# Side-chain swaps in a nanobody against a ComEA-related protein

The target is the competence protein ComEA-related protein from Thermus.

Target sequence: MRVEALGKVAPLPQAQTPVSLNEASLEELMALPGIGPVLARRIVEGRPYARVEDLLKVKGIGPATLERLRPYLRP

Starting nanobody, numbered sequentially along the chain: EVQLVESGGGLVQPGRSLTLSCAASGFTTSNTNMGWYRQAPGKQRELVAAIHRDGTNYADSVKGRFTISRDNAKNSIYLQMNSLRPEDTALYYCAAWLLDSSARTYWGQGTQVTVSS

A model of the two together, with the target as the first chain:
Amino acid sequence: MRVEALGKVAPLPQAQTPVSLNEASLEELMALPGIGPVLARRIVEGRPYARVEDLLKVKGIGPATLERLRPYLRP
Amino acid sequence: EVQLVESGGGLVQPGRSLTLSCAASGFTTSNTNMGWYRQAPGKQRELVAAIHRDGTNYADSVKGRFTISRDNAKNSIYLQMNSLRPEDTALYYCAAWLLDSSARTYWGQGTQVTVSS
Repeated sequence: MRVEALGKVAPLPQAQTPVSLNEASLEELMALPGIGPVLARRIVEGRPYARVEDLLKVKGIGPATLERLRPYLRP
Repeated sequence: EVQLVESGGGLVQPGRSLTLSCAASGFTTSNTNMGWYRQAPGKQRELVAAIHRDGTNYADSVKGRFTISRDNAKNSIYLQMNSLRPEDTALYYCAAWLLDSSARTYWGQGTQVTVSS
């Protein structure tokens, strides 16, 4: 009974709450796919966000990254 | 010490106007990202309006009705709320994001706005 996935072992989110762009800790932001310490701090420095789409204002976050993150986010 | 003190909430009829105030101490508002949040019972807190160095932002549900502003002389921000609707009923909080590198949001204690016949 082996999963052939690429090594992500965390269970799929069944009851996870979206991460808040305006209130999440740096640790919570860094749990997002592709968000390391540098991007997490840039997100904090750009607060507040009225909509998830406002994340595009952050250096290093483009439309493809936004669409990948969108299911995990709220403002 | 950073403090944010909201005032100006109350009970008003639909269609009327109300102005909320947020007096800040412990920092200068002139270069600080600040905003107004609201939370209705059973709902998540949501950003209503923000004022940045580079301009202002509004939630879609309040665009054209609410205006955020800053008064440097009083070290305060304001929320002018026009054409109020029952769905604007909520506890309104002032928030600030200081330029330090902390992830902390600074909050006031809130002021209640109730829009009801």

Every structure and binding outcome here is a computational prediction, not an assay result.

## Trial 1: T105S

Problem: Thr105, in the binder's CDR3 loop, hydrogen-bonds to the backbone of target Asn22. How does a swap to serine change binding?

Solution: Predicted binding stays about the same, so we keep threonine. Serine retains a hydroxyl, but its placement is too uncertain to say whether the bond survives.

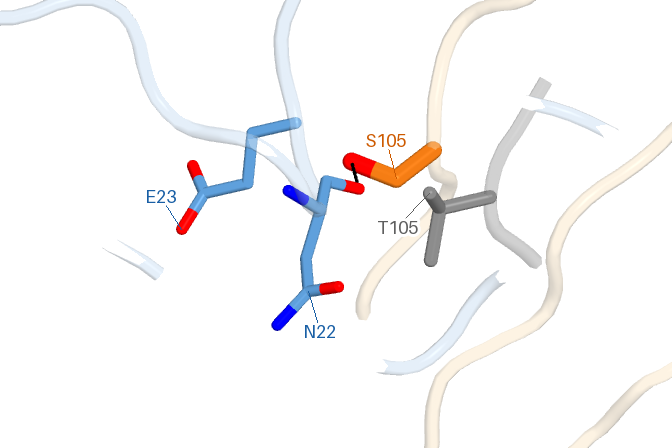
T105S beside target Asn22 and Glu23, with the old side chain gray, the new one orange and target residues blue. Here and below, any dashes link polar atoms that lie close in one sampled model; the text counts only contacts that most of the models share.

## Trial 2: T105Q

Problem: Now the same threonine, bonded to target Asn22, becomes the longer glutamine. Is this affinity-enhancing, affinity-reducing or neutral?

Solution: Neutral, by prediction, and threonine stays. Glutamine cannot be placed reliably either, but the position seems to tolerate different polar side chains.

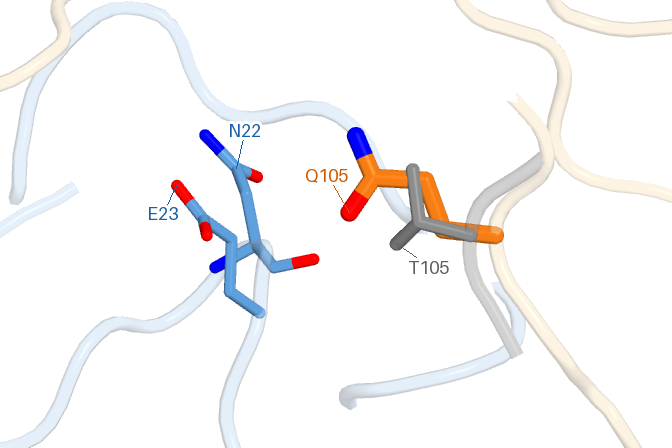
T105Q laid onto the earlier pose, near target Asn22 and Glu23.

## Trial 3: S101V

Problem: Ser101 in CDR3 makes no lasting target contact. What would you expect valine to do to binding, if anything?

Solution: Probably nothing, the prediction says. Valine only grazes target Leu26, perhaps too lightly to matter, and serine stays.

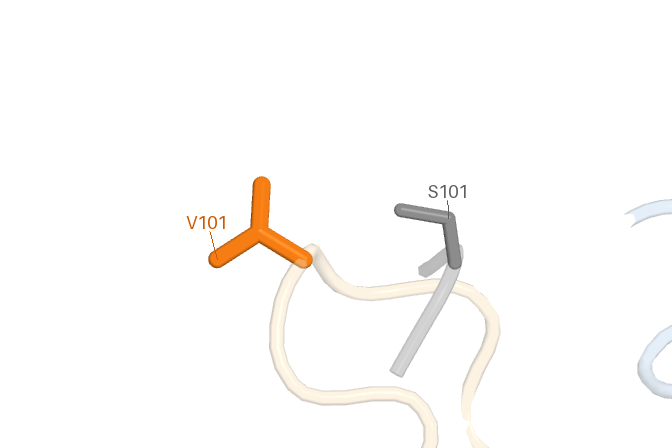
S101V, with the old binder laid onto the new pose and no target residue near enough to draw.

## Trial 4: W97V

Problem: Trp97 in CDR3 rests against target Arg47 and Pro48. Does the much smaller valine make the nanobody bind better?

Solution: Yes, predicted binding goes up, making this the best design so far. Val97 keeps only the Arg47 contact. Binder Arg45 gains a salt bridge to target Glu23, binder Leu47 meets target Tyr49, and binder Tyr37 trades its hydrogen bond to target Asn22 for packing. Binder Ala103 loses its contact with target Leu26 and its backbone bond to target Arg47. Removing the bulky ring may let the framework settle closer.

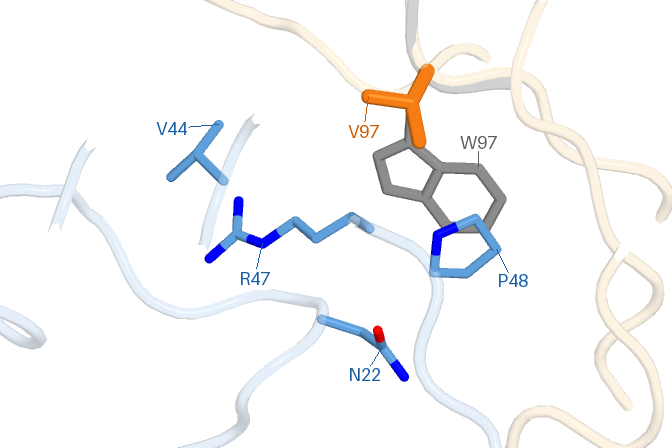
W97V among target Asn22, Val44, Arg47 and Pro48.

## Trial 5: G35K, A59G, L99F

Problem: Gly35 in CDR1 brushes target Pro48, Ala59 in CDR2 brushes target Ala50, and Leu99 in CDR3 lies against target Glu45. With lysine, glycine and phenylalanine in their respective places, does binding drop?

Solution: Yes, predicted binding drops steeply, and no reliable arrangement emerges. Lysine may crowd the interface, but we cannot separate three simultaneous swaps.

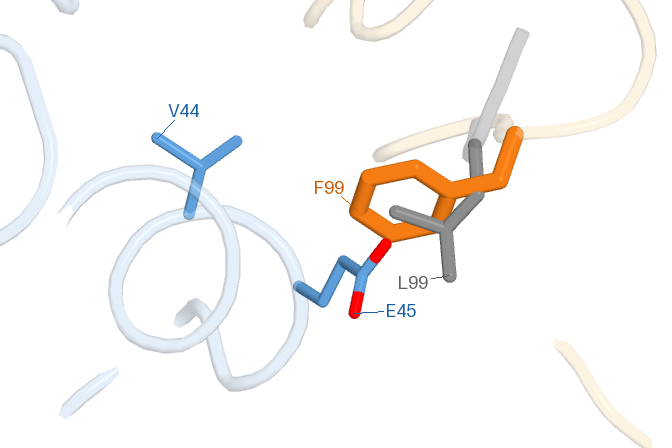
L99F laid onto the earlier pose, near target Val44 and Glu45.

## Trial 6: N33Q, H52F, V97Q

Problem: Asn33 in CDR1 hydrogen-bonds to the target backbone at Glu45 and Arg47. His52 in CDR2 leans on target Pro48 and bonds to its backbone, while binder Val97 contacts target Arg47. Is swapping in glutamine, phenylalanine and glutamine harmful or helpful?

Solution: Very harmful, as computed, with no dependable model of the complex. Disrupted backbone bonds are a plausible cause, though no single swap can be blamed.

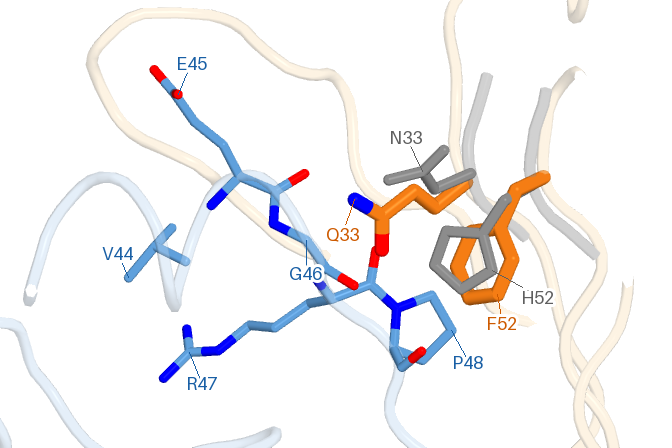
N33Q and H52F laid onto the earlier pose, along target Val44 to Pro48.

## Trial 7: G35P

Problem: Binder Gly35, just touching target Pro48, becomes proline. How does binding change?

Solution: It erodes predicted binding severely. The variant's placement is uncertain, but proline restricts the backbone and removes an amide hydrogen, which may distort this strand.

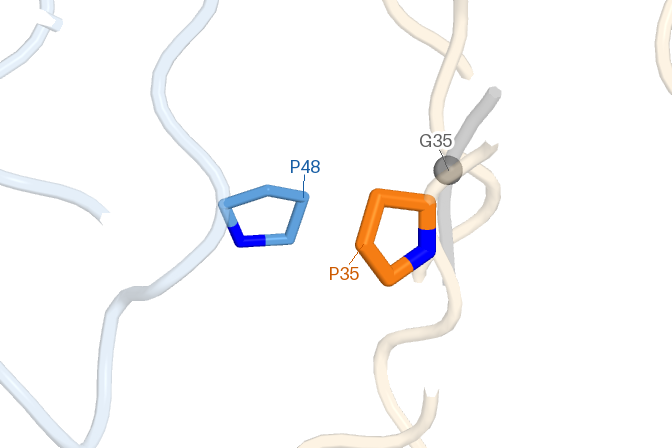
G35P beside target Pro48.

## Trial 8: N57K

Problem: Asn57 in CDR2 sits against target Asp54. How would you classify a lysine here: enhancing, reducing or neutral?

Solution: It reduces predicted affinity. The nearby aspartate looks inviting, but the new lysine lands close to the target's own Lys57, and the like charges probably repel.

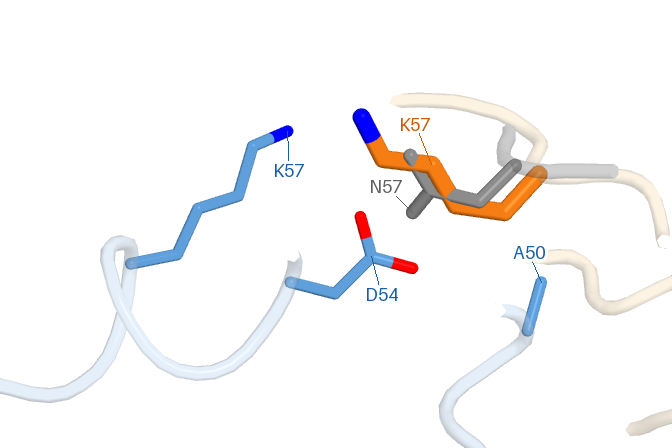
N57K near target Ala50, Asp54 and Lys57.

## Trial 9: N31T, H52N, R53P

Problem: Asn31 in CDR1 and Arg53 in CDR2 have no steady target partners, while binder His52 contacts target Pro48 and bonds to its backbone. What would you expect from threonine at 31, asparagine at 52 and proline at 53?

Solution: Stronger binding is predicted, and all three carry forward. Asn52 only skims target Arg47 and Pro48. However, binder Gln44 now meets target Arg74, binder Asn57 hydrogen-bonds to target Asp54, and the backbone of binder Tyr58 bonds to target Arg51. These gains may outweigh the lost bond, though we cannot say which swap brings them.

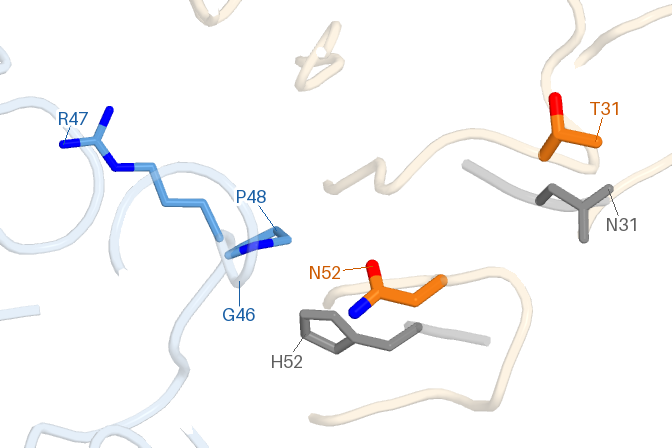
H52N and N31T with target Gly46, Arg47 and Pro48.

## Trial 10: N57K

Problem: In the best design so far, binder Asn57 hydrogen-bonds to target Asp54. Does lysine improve binding in this setting?

Solution: No, predicted binding is far worse. The geometry is unresolved, but the swap may now cost a hydrogen bond on top of any repulsion.

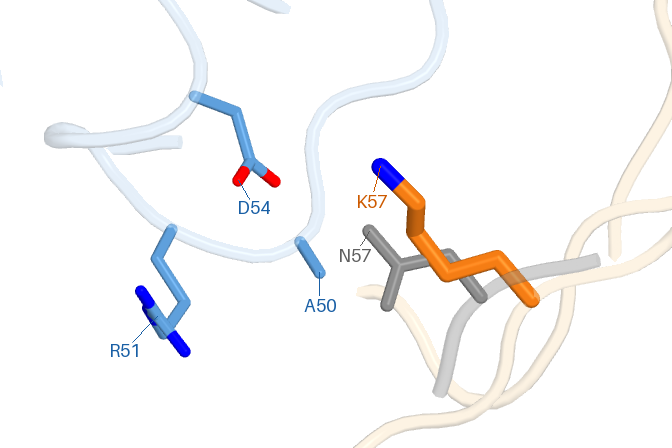
N57K near target Ala50, Arg51 and Asp54.

## Trial 11: M34Y

Problem: Met34 in CDR1 scarcely reaches target Pro48. Judge the tyrosine variant: does binding drop?

Solution: Yes, sharply in the prediction, which gives no trustworthy pose. This position usually points into a nanobody's core, so a large ring may disturb the fold.

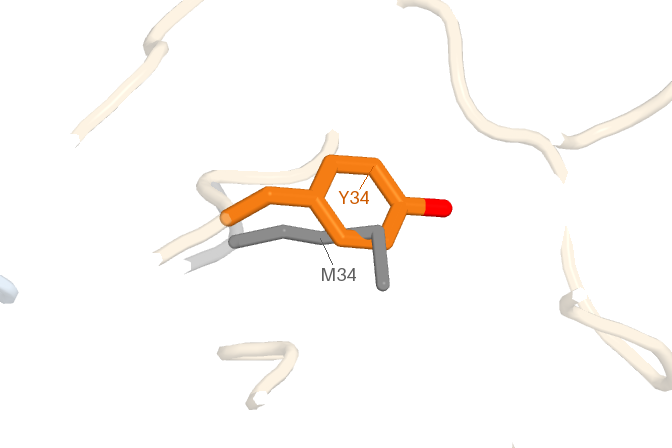
M34Y, with no target residue near enough to draw.

## Trial 12: A103Y

Problem: Ala103 in CDR3 lightly touches target Arg41 and Val44. Is tyrosine harmful or helpful to the complex?

Solution: Helpful, by prediction, and we keep it. Tyr103 packs against target Leu26, Arg41 and Val44, all in helices. Its ring probably covers nonpolar surface that alanine leaves exposed.

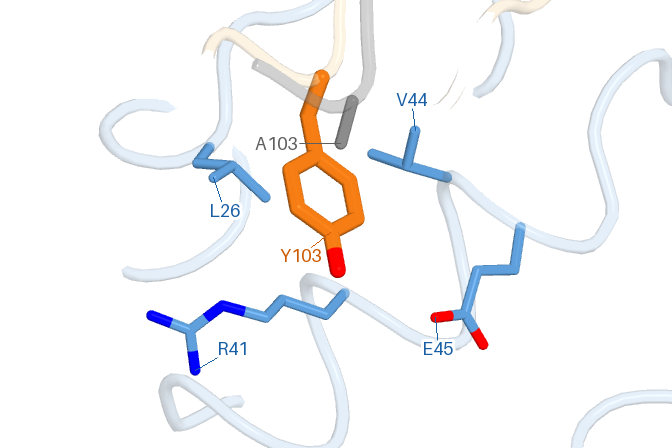
A103Y among target Leu26, Arg41, Val44 and Glu45.

## Trial 13: L99P

Problem: Binder Leu99 lies against target Glu45. How does proline in this loop change binding?

Solution: Predicted binding erodes badly. Pro99 has no steady contact, binder Asn57 and Tyr58 lose their bonds to target Asp54 and Arg51, and binder Tyr103 exchanges target Leu26 for Glu45. Binder Asn33 does gain packing with target Arg47. Such scattered changes suggest that proline reshapes CDR3 and shifts the binder.

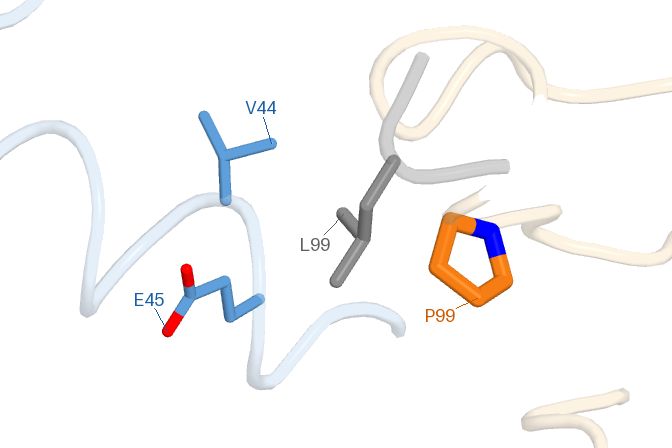
L99P beside target Val44 and Glu45.

## Trial 14: N57W

Problem: Binder Asn57 now hydrogen-bonds to both Arg51 and Asp54 of the target. Does tryptophan enhance affinity, reduce it or leave it alone?

Solution: It greatly reduces predicted affinity and leaves the pose in doubt. Taken with the lysine trials, this suggests a site suited to a compact, neutral hydrogen-bonding group.

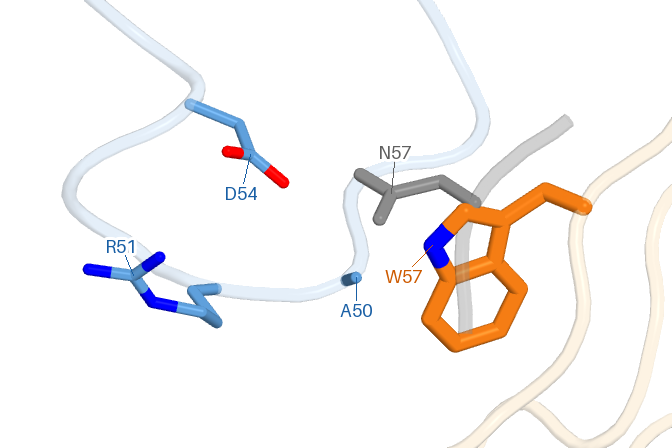
N57W near target Ala50, Arg51 and Asp54.

## Trial 15: A50S

Problem: The binder's Ala50, in CDR2, sits on target Pro48. What, if anything, would you expect from serine?

Solution: Much weaker binding is predicted. Serine still sits on Pro48, so the contacts do not explain the loss. Burying a hydroxyl without a partner is one possibility.

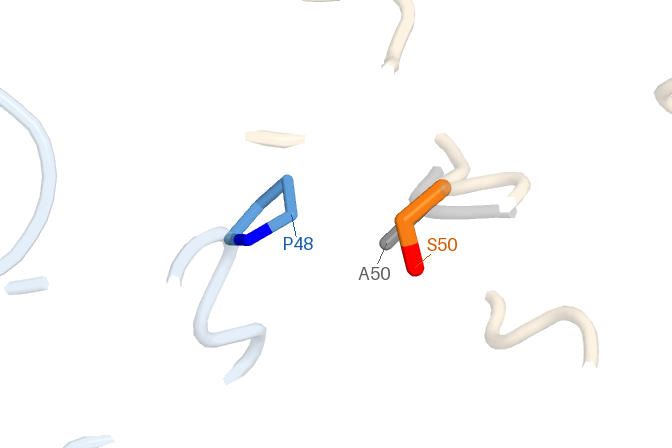
A50S beside target Pro48.

## Trial 16: N52Y

Problem: Binder Asn52 only grazes target Arg47, Pro48 and Lys57. Does tyrosine make for better binding?

Solution: Yes, computed binding goes up, and the swap carries forward. Tyr52 presses on target Pro48 and hydrogen-bonds to its backbone, as histidine did. Aromatic rings pair well with proline, which may explain the gain.

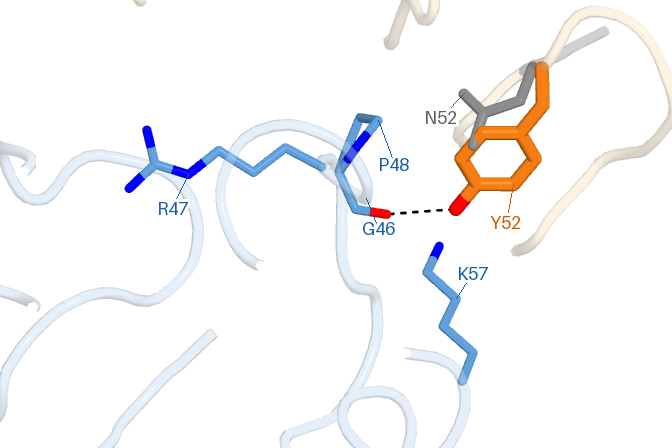
N52Y with target Gly46, Arg47, Pro48 and Lys57.

## Trial 17: V97W

Problem: Binder Val97 contacts target Arg47. If tryptophan returns in the best design so far, does binding drop?

Solution: Yes, predicted binding falls a long way. Trp97 adds contact with target Pro48, and binder Tyr103 gains a hydrogen bond to target Arg41. Yet binder Tyr37 loses its packing with target Asn22, and binder Gln44 loses both bond and packing with target Arg74. Bulk here again seems to unseat the framework.

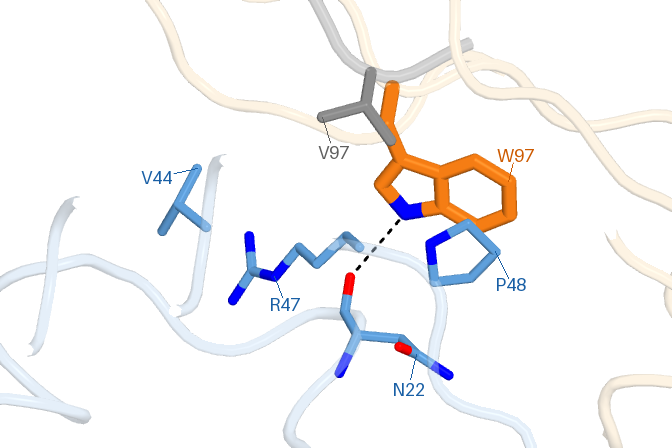
V97W among target Asn22, Val44, Arg47 and Pro48.

## Trial 18: Y103M

Problem: Binder Tyr103 covers target Leu26, Arg41 and Val44. Does methionine harm or help?

Solution: Neither; the prediction is roughly neutral, and tyrosine stays. Methionine keeps target Arg41 and Val44 but loses Leu26, suggesting that nonpolar reach matters more than a ring.

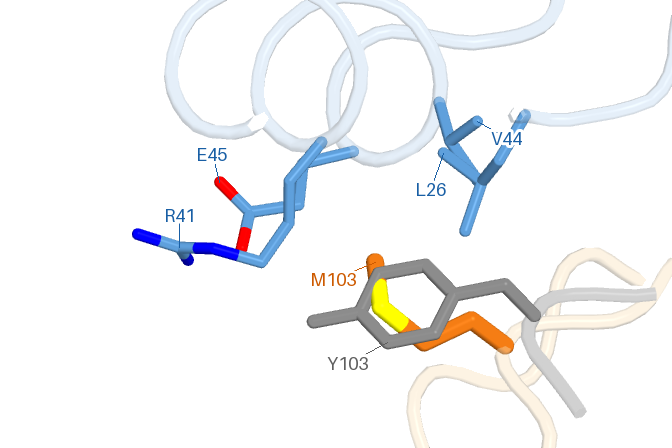
Y103M among target Leu26, Arg41, Val44 and Glu45.

## Trial 19: G35A

Problem: Binder Gly35 brushes target Pro48. How does alanine, just one methyl group larger, change binding?

Solution: It weakens predicted binding, so glycine stays. Alanine still only brushes Pro48, while packing is lost between binder Gln44 and target Arg74, and between binder Leu47 and target Tyr49. There may be little room for any side chain.

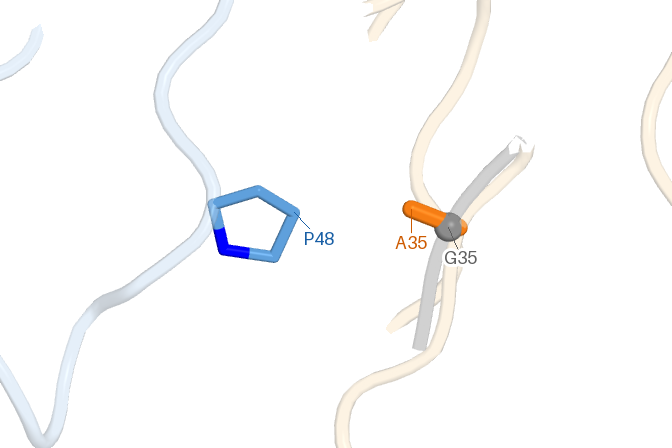
G35A beside target Pro48.

## What this target wants from a binder

The best design overall comes from trial 16. It carries N31T, H52Y, R53P, W97V and A103Y, and is predicted to bind far better than the start, with a confidently modelled interface.

Final sequence: EVQLVESGGGLVQPGRSLTLSCAASGFTTSTTNMGWYRQAPGKQRELVAAIYPDGTNYADSVKGRFTISRDNAKNSIYLQMNSLRPEDTALYYCAAVLLDSSYRTYWGQGTQVTVSS

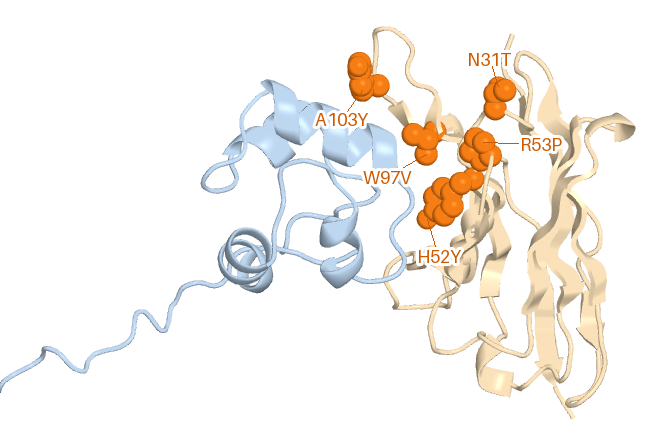
The final complex, with the target pale blue, the binder pale orange and side chains that differ from the start as orange spheres.

The predictions favor a close fit around target Arg47 and Pro48. On the binder, that means glycine at 35, alanine at 50, a compact valine at 97 and a tyrosine at 52 that both packs and hydrogen-bonds. Binder Asn33 bonds to the neighboring target backbone, and binder Leu47 covers target Pro48 to Ala50.

Around this center, they favor asparagine at binder position 57 for target Asp54, leucine at 99 for target Glu45, and tyrosine or methionine at 103 for target Arg41 and Val44. The framework contributes too: its Tyr37 meets target Asn22, its Gln44 meets target Arg74, and its Arg45 and Trp107 meet target Glu23.

Binder positions 101 and 105 appear tolerant of the swaps tried. The predictions disfavor tyrosine at 34, tryptophan at 97, proline at 35 or 99, lysine or tryptophan at 57, and even additions as small as a methyl at 35 or a hydroxyl at 50.